The target is the glycine cleavage system H protein.

Target sequence: MSQTRFAESHEWVRLDGDVATVGISDHAQNALGDVVFVDLPEAGRAVEAGEAVAVVESVKAASDIYAPIAGTIAAVNSALVDNPALVNSAPMGEGWFFTITPRDASEIDKLMDADAYARHAEEGH

Starting nanobody, numbered sequentially along the chain: QLQLVESGGGLVQAGGSMRLSCAASRNIGSYIMGWHRQAPGKQRELVAKIFYGKPEYADSVKGRFTISRDNTKNTVYLQMNSLKVEDTAVYYCAADQGIGSEVYWGQGTQVTVSS

This is the structural model for those sequences.
């Protein structure tokens, strides 16, 4: 519910009930630079953990965003279409990308907690 | 720095098989690993990638190529079956750490498929 977990590819996920909200970490948005475009998935799409489901593009690069857990895309953050800078200004809040209805909510337990992620991000992985 | 060294390329007749290997200088378990190829006069294109055990393939190689990884050996493989002349290219191993990260590339291995 309140616990944020992180994928090795720098997505965060936060589970509240049966809704898993997904975005990119503060480390990732900082490394990426100014975000200018996002490509969001369609609601209703079935996804697997590790499947590329969205794209974030900065002035310097484009990166795939991978589903951190399996499930079905429930909602997308349409505010990012008109205001992609939310990814930079509020990456852990208003800059979320999409939600997943998990197939198995316990999959989130395989992901890194904040301390493990901090070590992962510091290593330059 | 992560270093990647490809091997296993060479000359093969159409319809044949070949297995490419990519040896990494350190643990690759946290990476999105992939194979790309570049044919003469063409842009480099994704062939296959694997993340969390989930492989993805370009349409042109589905059913013929298989990507796999052995994290205990820090090695990624590309099994190529039913090879076509169109598969002729330099094949590059890639390691991607995700959003905002640089991609590490190997130097490539030549695959030549003769008719």
């Amino acid at each position: 519910m309140s616990q944020t977990r992180f994928a090795e590819s720098h997505e965060w996920v936060r589970l509240d009930g049966d809704v898993a909200t997904v975005g990119i970490s503060d480390h990732a948005q900082n490394a990426l630079g100014d975000v200018v475009f996002v490509d969001l998935p369609e609601a209703g799409r079935a996804v697997e953990a590790g499947e590329a489901v969205a794209v974030v593009e900065s002035v310097k690069a484009a990166s795939d965003i991978y589903a951190p857990i399996a499930g079905t895309i429930a909602a997308v953050n349409s505010a990012l279409v008109d205001n992609p800078a939310l990814v930079n200004s509020a990456p852990m809040g208003e800059g979320w990308f999409f939600t997943i209805t998990p197939r198995d909510a316990s999959e989130i337990d395989k992901l890194m907690d904040a301390d493990a992620y901090a070590r992962h991000a510091e290593e330059g992985h | 720095q992560l270093q990647l060294v490809e091997s296993g390329g060479g000359l093969v007749q159409a319809g044949g098989s070949m297995r490419l290997s990519c040896a990494a200088s350190r643990n690759i378990g946290s990476y999105i690993m992939g194979w790309h190829r570049q044919a003469p006069g063409k842009q480099r294109e994704l062939v296959a990638k694997i993340f969390y055990g989930k492989p993805e393939y370009a349409d042109s190689v589905k059913g013929r190529f298989t990507i796999s990884r052995d994290n205990t050996k820090n090695t990624v493989y590309l099994q190529m079956n039913s090879l076509k002349v169109e598969d002729t290219a330099v094949y590059y191993c890639a390691a991607d750490q995700g959003i905002g990260s640089e991609v590490y590339w190997g130097q490539g291995t030549q695959v030549t498929v003769s008719s």

Every structure and every effect on binding described here is computed rather than measured.

The first trial puts glycine in place of Gln97 in the binder's CDR3, and predicted binding is stronger. The hydrogen bond to target His10 comes from the backbone, so it survives removal of the side chain, although binder Glu56 loses its bond to the backbone of target Ala52. The contacts do not explain the gain; glycine may let the loop settle more easily. This variant becomes the baseline, the best design so far, on which the next edit is made.

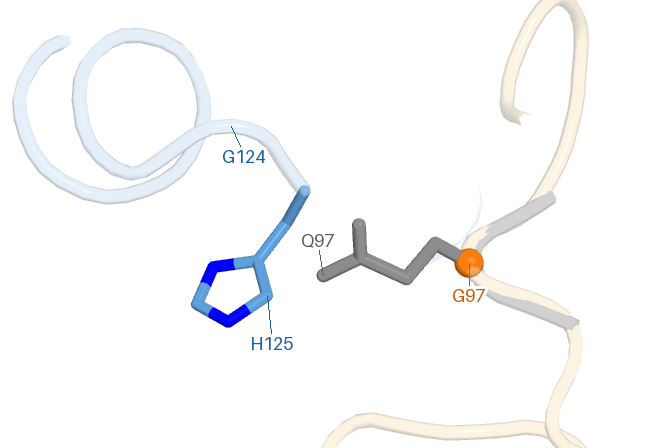
Glycine (orange) in place of Gln97 (gray), with target Gly124 and His125 (blue). Dashes in these pictures mark polar contacts in a single prediction; the text counts only contacts that most of the models share.

With proline in place of Ser30 in CDR1, computed binding goes down. Serine rests against target Glu8, whereas proline lies against target His125, and binder Lys54 gains contact with target Glu51. Losing the hydroxyl or stiffening the loop may be the cost. Ser30 stays.

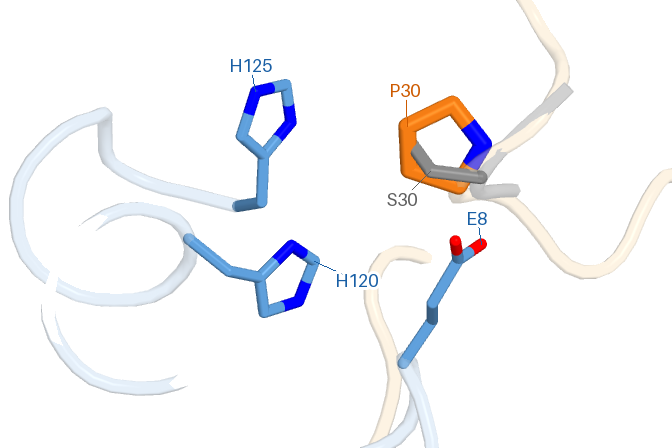
Proline in place of Ser30, with target Glu8, His120 and His125.

Arginine in place of Tyr52 in CDR2 is predicted to stabilize the complex. Tyrosine hydrogen-bonds to the backbone of target Glu8 and touches Ala49, Gly50 and Leu111; arginine instead bonds to the backbone of target Pro68. Binder Lys54 also meets target Glu51, and binder Glu56 recovers its bond to target Ala52. A long, positive hydrogen-bond donor plausibly suits this acidic target, and Arg52 joins the baseline.

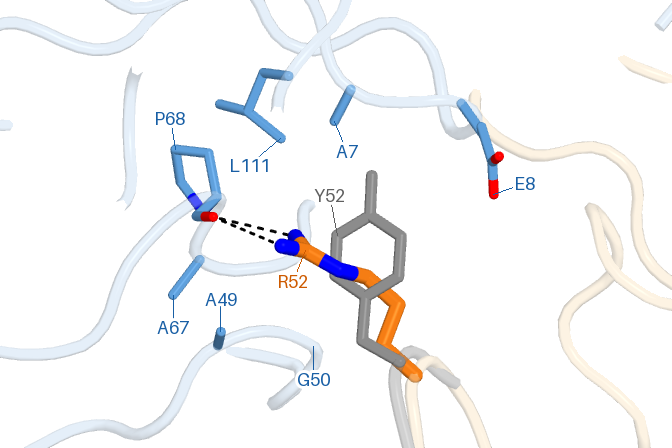
Arginine in place of Tyr52, with target Glu8, Ala49, Gly50, Pro68 and Leu111.

Histidine in place of Glu56 in CDR2 is expected to hurt. Glutamate accepts a hydrogen bond from the backbone of target Ala52, while histidine finds no lasting partner, and binder Lys54 parts from target Glu51. These losses probably loosen this stretch of CDR2, so Glu56 is retained.

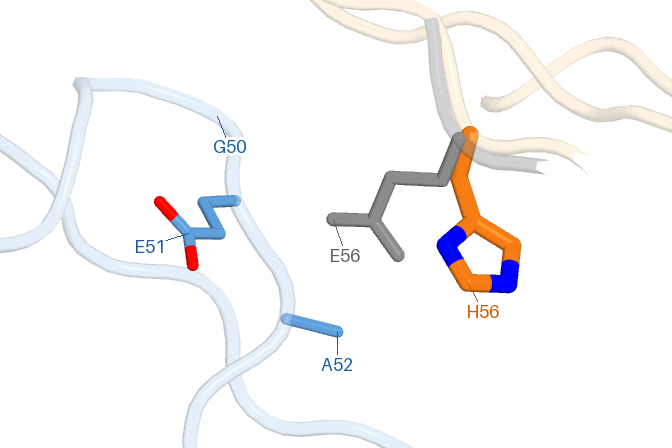
Histidine in place of Glu56, with target Gly50, Glu51 and Ala52.

Isoleucine in place of Gly100 in CDR3 makes predicted binding far weaker. The glycine backbone hydrogen-bonds to target Ser63, but the isoleucine variant cannot be placed reliably on the target. A bulky, branched side chain may prevent the close approach that this bond needs. The edit is dropped.

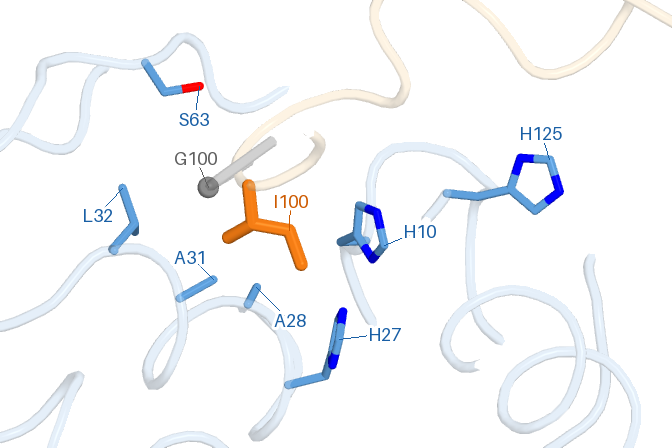
Isoleucine in place of Gly100, with target Ala28, Ala31, Leu32 and Ser63.

With alanine in place of Tyr31 in CDR1, computed binding falls steeply. Tyrosine only grazes target His125, and alanine has no persistent contact, but neighbouring binder Ser30 also loses a hydrogen bond to His125. Such modest contacts hardly account for the size of the effect, which suggests that the ring supports the shape of the binding loops. Tyr31 remains.

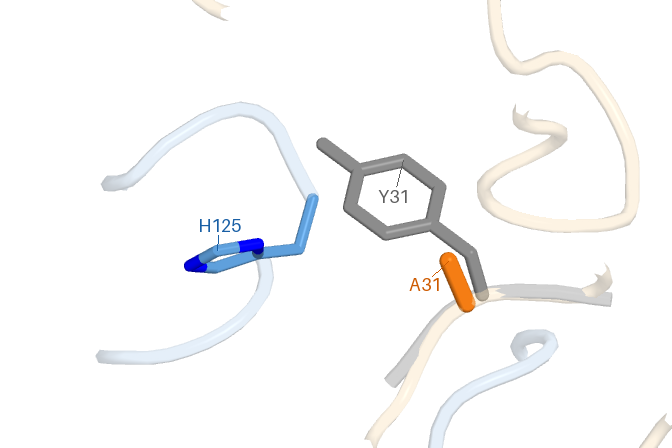
Alanine in place of Tyr31, with target His125.

Histidine in place of Phe51 in CDR2 leaves predicted binding about the same. Phenylalanine lies against target Ser9, Gly50 and Tyr66. Histidine still touches Gly50 and Tyr66 and hydrogen-bonds to Ser9, while binder Lys54 loses contact with target Glu48. The polar gain may simply offset the reduced packing, and the baseline is unchanged.

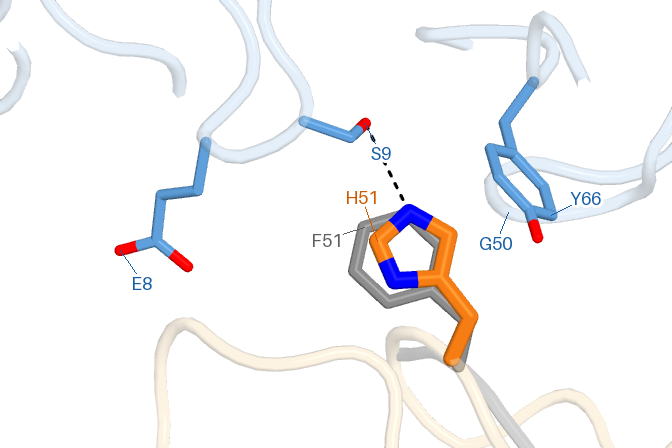
Histidine in place of Phe51, with target Glu8, Ser9, Gly50 and Tyr66.

Glutamate in place of Arg52 is predicted to destabilize the complex. The CDR2 hydrogen bond to the backbone of target Pro68 gives way to simple contact with target Gly50. Glutamate cannot donate to a backbone carbonyl, and its negative charge is probably unwelcome on an acidic surface. The baseline keeps arginine.

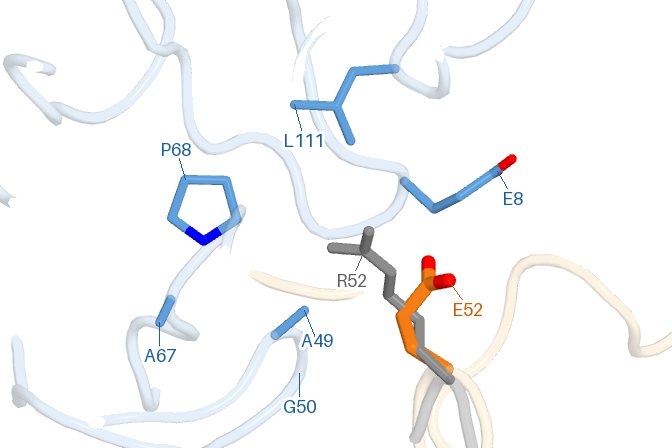
Glutamate in place of Arg52, with target Glu8, Gly50 and Pro68.

With tyrosine in place of Phe51, computed binding goes up. The ring preserves the packing against target Ser9, Gly50 and Tyr66, and the residue now hydrogen-bonds to both the backbone and the side chain of Ser9. Binder Lys54 again leaves target Glu48. Unlike histidine, tyrosine adds polar bonding without giving up any ring contact, which may explain the difference. Tyr51 is carried forward.

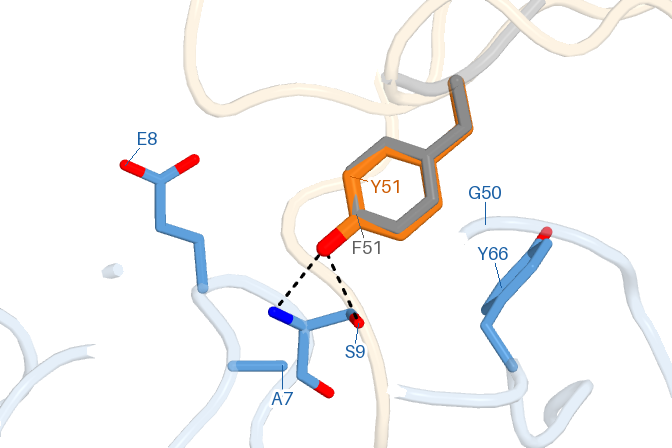
Tyrosine in place of Phe51, with target Ser9, Gly50 and Tyr66.

Isoleucine in place of Gly100, now tried on the baseline containing Tyr51, is again expected to hurt greatly. Where glycine bonds through its backbone to target Ser63, isoleucine leaves the binding arrangement uncertain. Better contacts in CDR2 apparently cannot compensate for bulk at this point in CDR3, and glycine stays.

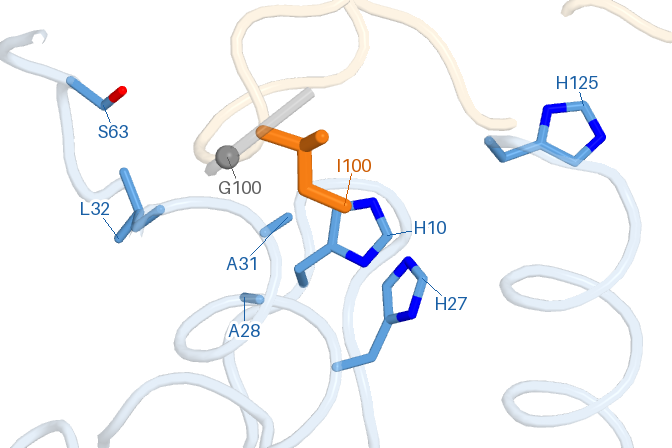
Isoleucine in place of Gly100, with target His10, Ala31, Leu32 and Ser63.

Proline in place of Gly100 also gives much weaker predicted binding. No dependable model of the complex emerges, so the new contacts are unknown. Proline restricts the backbone and lacks an amide hydrogen, and either property could disrupt the bond that glycine makes to target Ser63. The edit is not kept.

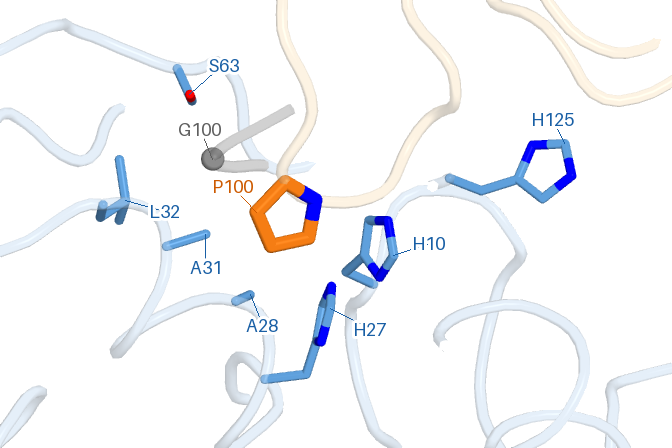
Proline in place of Gly100, laid onto the baseline's pose, with target Ala31, Leu32 and Ser63.

Putting tyrosine back in place of Arg52 lowers computed binding. Arginine touches target Gly50 and bonds to the backbone of Pro68, whereas tyrosine only rests on target Ala49 and Gly50. Together with the glutamate result, this suggests that the Pro68 bond, the positive charge or both matter more here than aromatic packing. Arg52 stays.

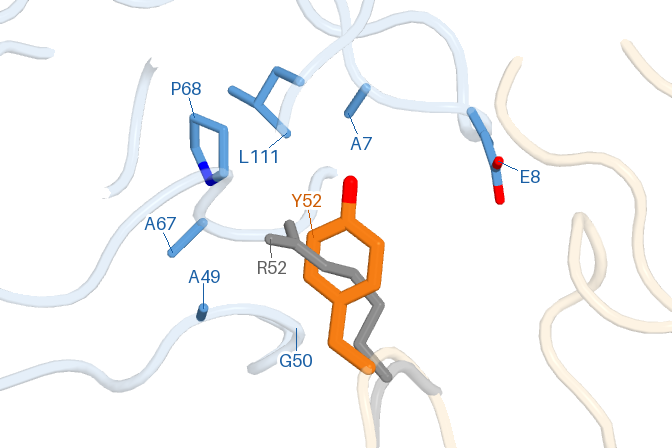
Tyrosine in place of Arg52, with target Ala49, Gly50 and Pro68.

Valine in place of Lys54 in CDR2 is expected to help. Both residues sit against target Gly50 and Glu51, so the contacts alone give no reason. Lysine forms no salt bridge here, and a short, rigid side chain may provide the same packing while giving up less freedom on binding. Val54 enters the baseline.

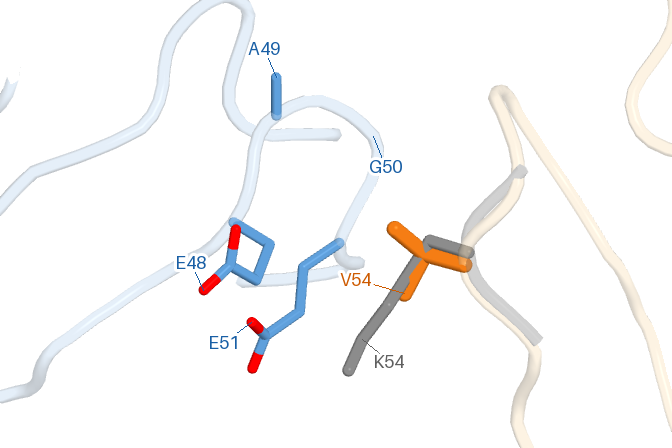
Valine in place of Lys54, with target Glu48, Ala49, Gly50 and Glu51.

With alanine in place of Gly100, predicted binding is weaker. Alanine keeps the backbone bond to target Ser63 and adds contact with Ala31 and Leu32 in a target helix, but binder Ile99 loses touch with target Ile65. Even a methyl group seems to shift the well-embedded Ile99, though the penalty is milder than with isoleucine or proline. Gly100 is retained.

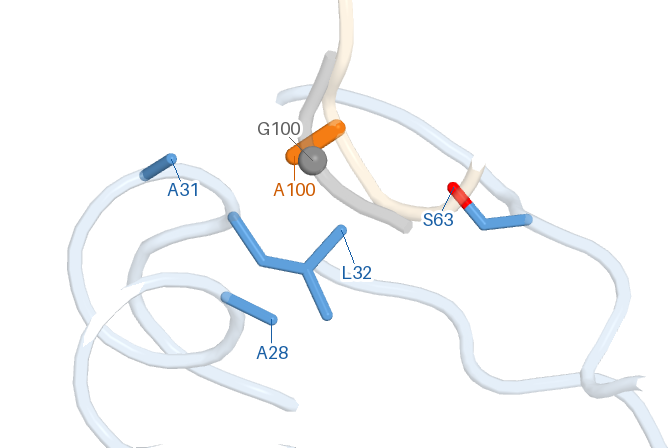
Alanine in place of Gly100, with target Ala28, Ala31, Leu32 and Ser63.

Glutamate in place of Arg26 in CDR1 makes no appreciable difference to computed binding. Neither side chain engages the target consistently, which probably explains why reversing the charge is tolerated. The baseline keeps Arg26.

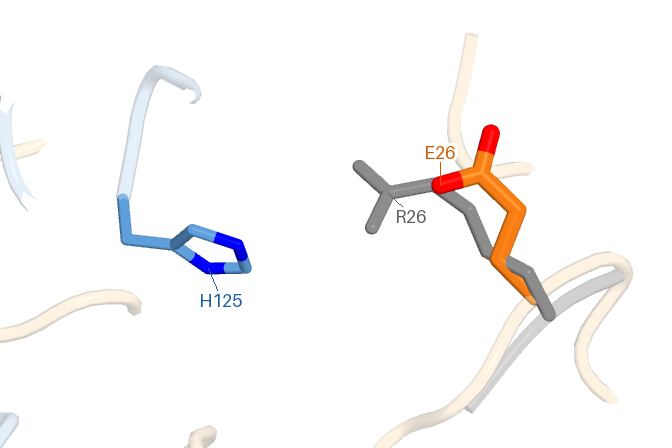
Glutamate in place of Arg26, with target His125.

Asparagine in place of Lys49 in CDR2 is predicted to destabilize the complex severely. Lysine forms a salt bridge with target Asp64 and a hydrogen bond to Tyr66 on the same strand; with asparagine, the binder's position cannot be assigned with confidence. A neutral amide cannot replace the salt bridge and is probably too short to reach these partners. Lys49 stays.

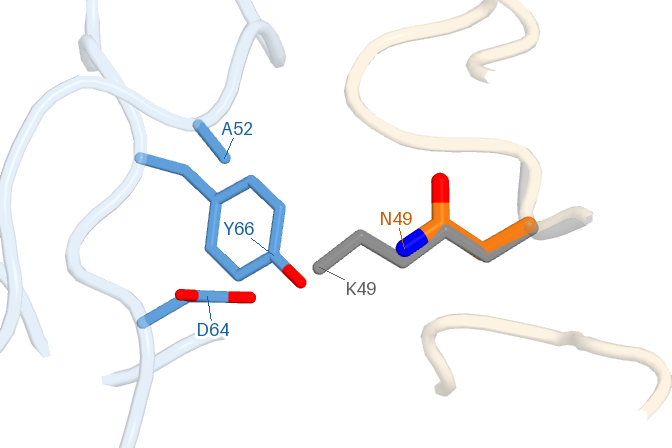
Asparagine in place of Lys49, laid onto the baseline's pose, with target Ala52, Asp64 and Tyr66.

The best design of the series carries tyrosine in place of Phe51, arginine in place of Tyr52, valine in place of Lys54 and glycine in place of Gln97. Its predicted binding is far stronger than that of the starting nanobody, and its interface is modelled with confidence.

Final sequence: QLQLVESGGGLVQAGGSMRLSCAASRNIGSYIMGWHRQAPGKQRELVAKIYRGVPEYADSVKGRFTISRDNTKNTVYLQMNSLKVEDTAVYYCAADGGIGSEVYWGQGTQVTVSS

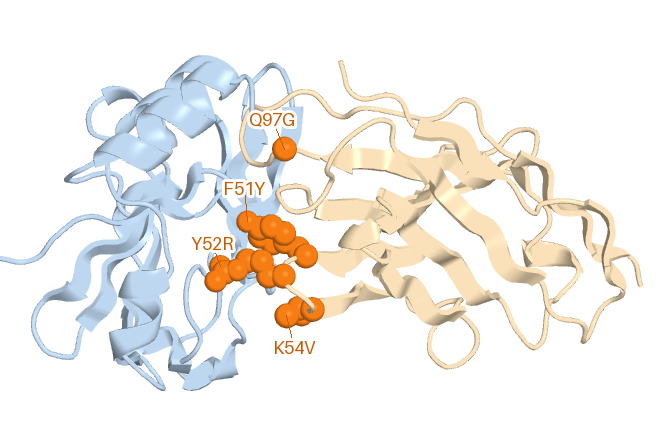
The final complex, with the target in pale blue, the binder in pale orange and the side chains that differ from the start as orange spheres.

Against this target, the predictions favor a binder that engages mainly through CDR2 and CDR3. In CDR2 they favor lysine at position 49 to pair with target Asp64 and Tyr66, a hydroxyl-bearing aromatic ring at 51 to cover and bond to target Ser9, a long positive donor at 52 to reach the backbone of target Pro68, and compact valine at 54 against target Gly50 and Glu51.

In CDR3, binder Ile99, which no trial varies, appears to be the hydrophobic anchor. It bonds backbone to backbone with target Ser9 and nestles among His10, Glu11, Ile24, Ala28, Leu32, Ser63 and Ile65. Around it, glycine is favored at binder positions 97 and 100, where the backbone bonds to target His10 and Ser63 respectively, and binder Ser101 also bonds to His10. The predictions further favor keeping binder Ser30, Tyr31 and Glu56, although Tyr31 and Glu56 are not among the final design's main contacts.

The largest predicted penalties come from bulk or proline at binder position 100, asparagine at 49 and loss of the ring at 31. Alanine at 100, proline at 30, glutamate or tyrosine at 52 and histidine at 56 cost less, but are also best avoided.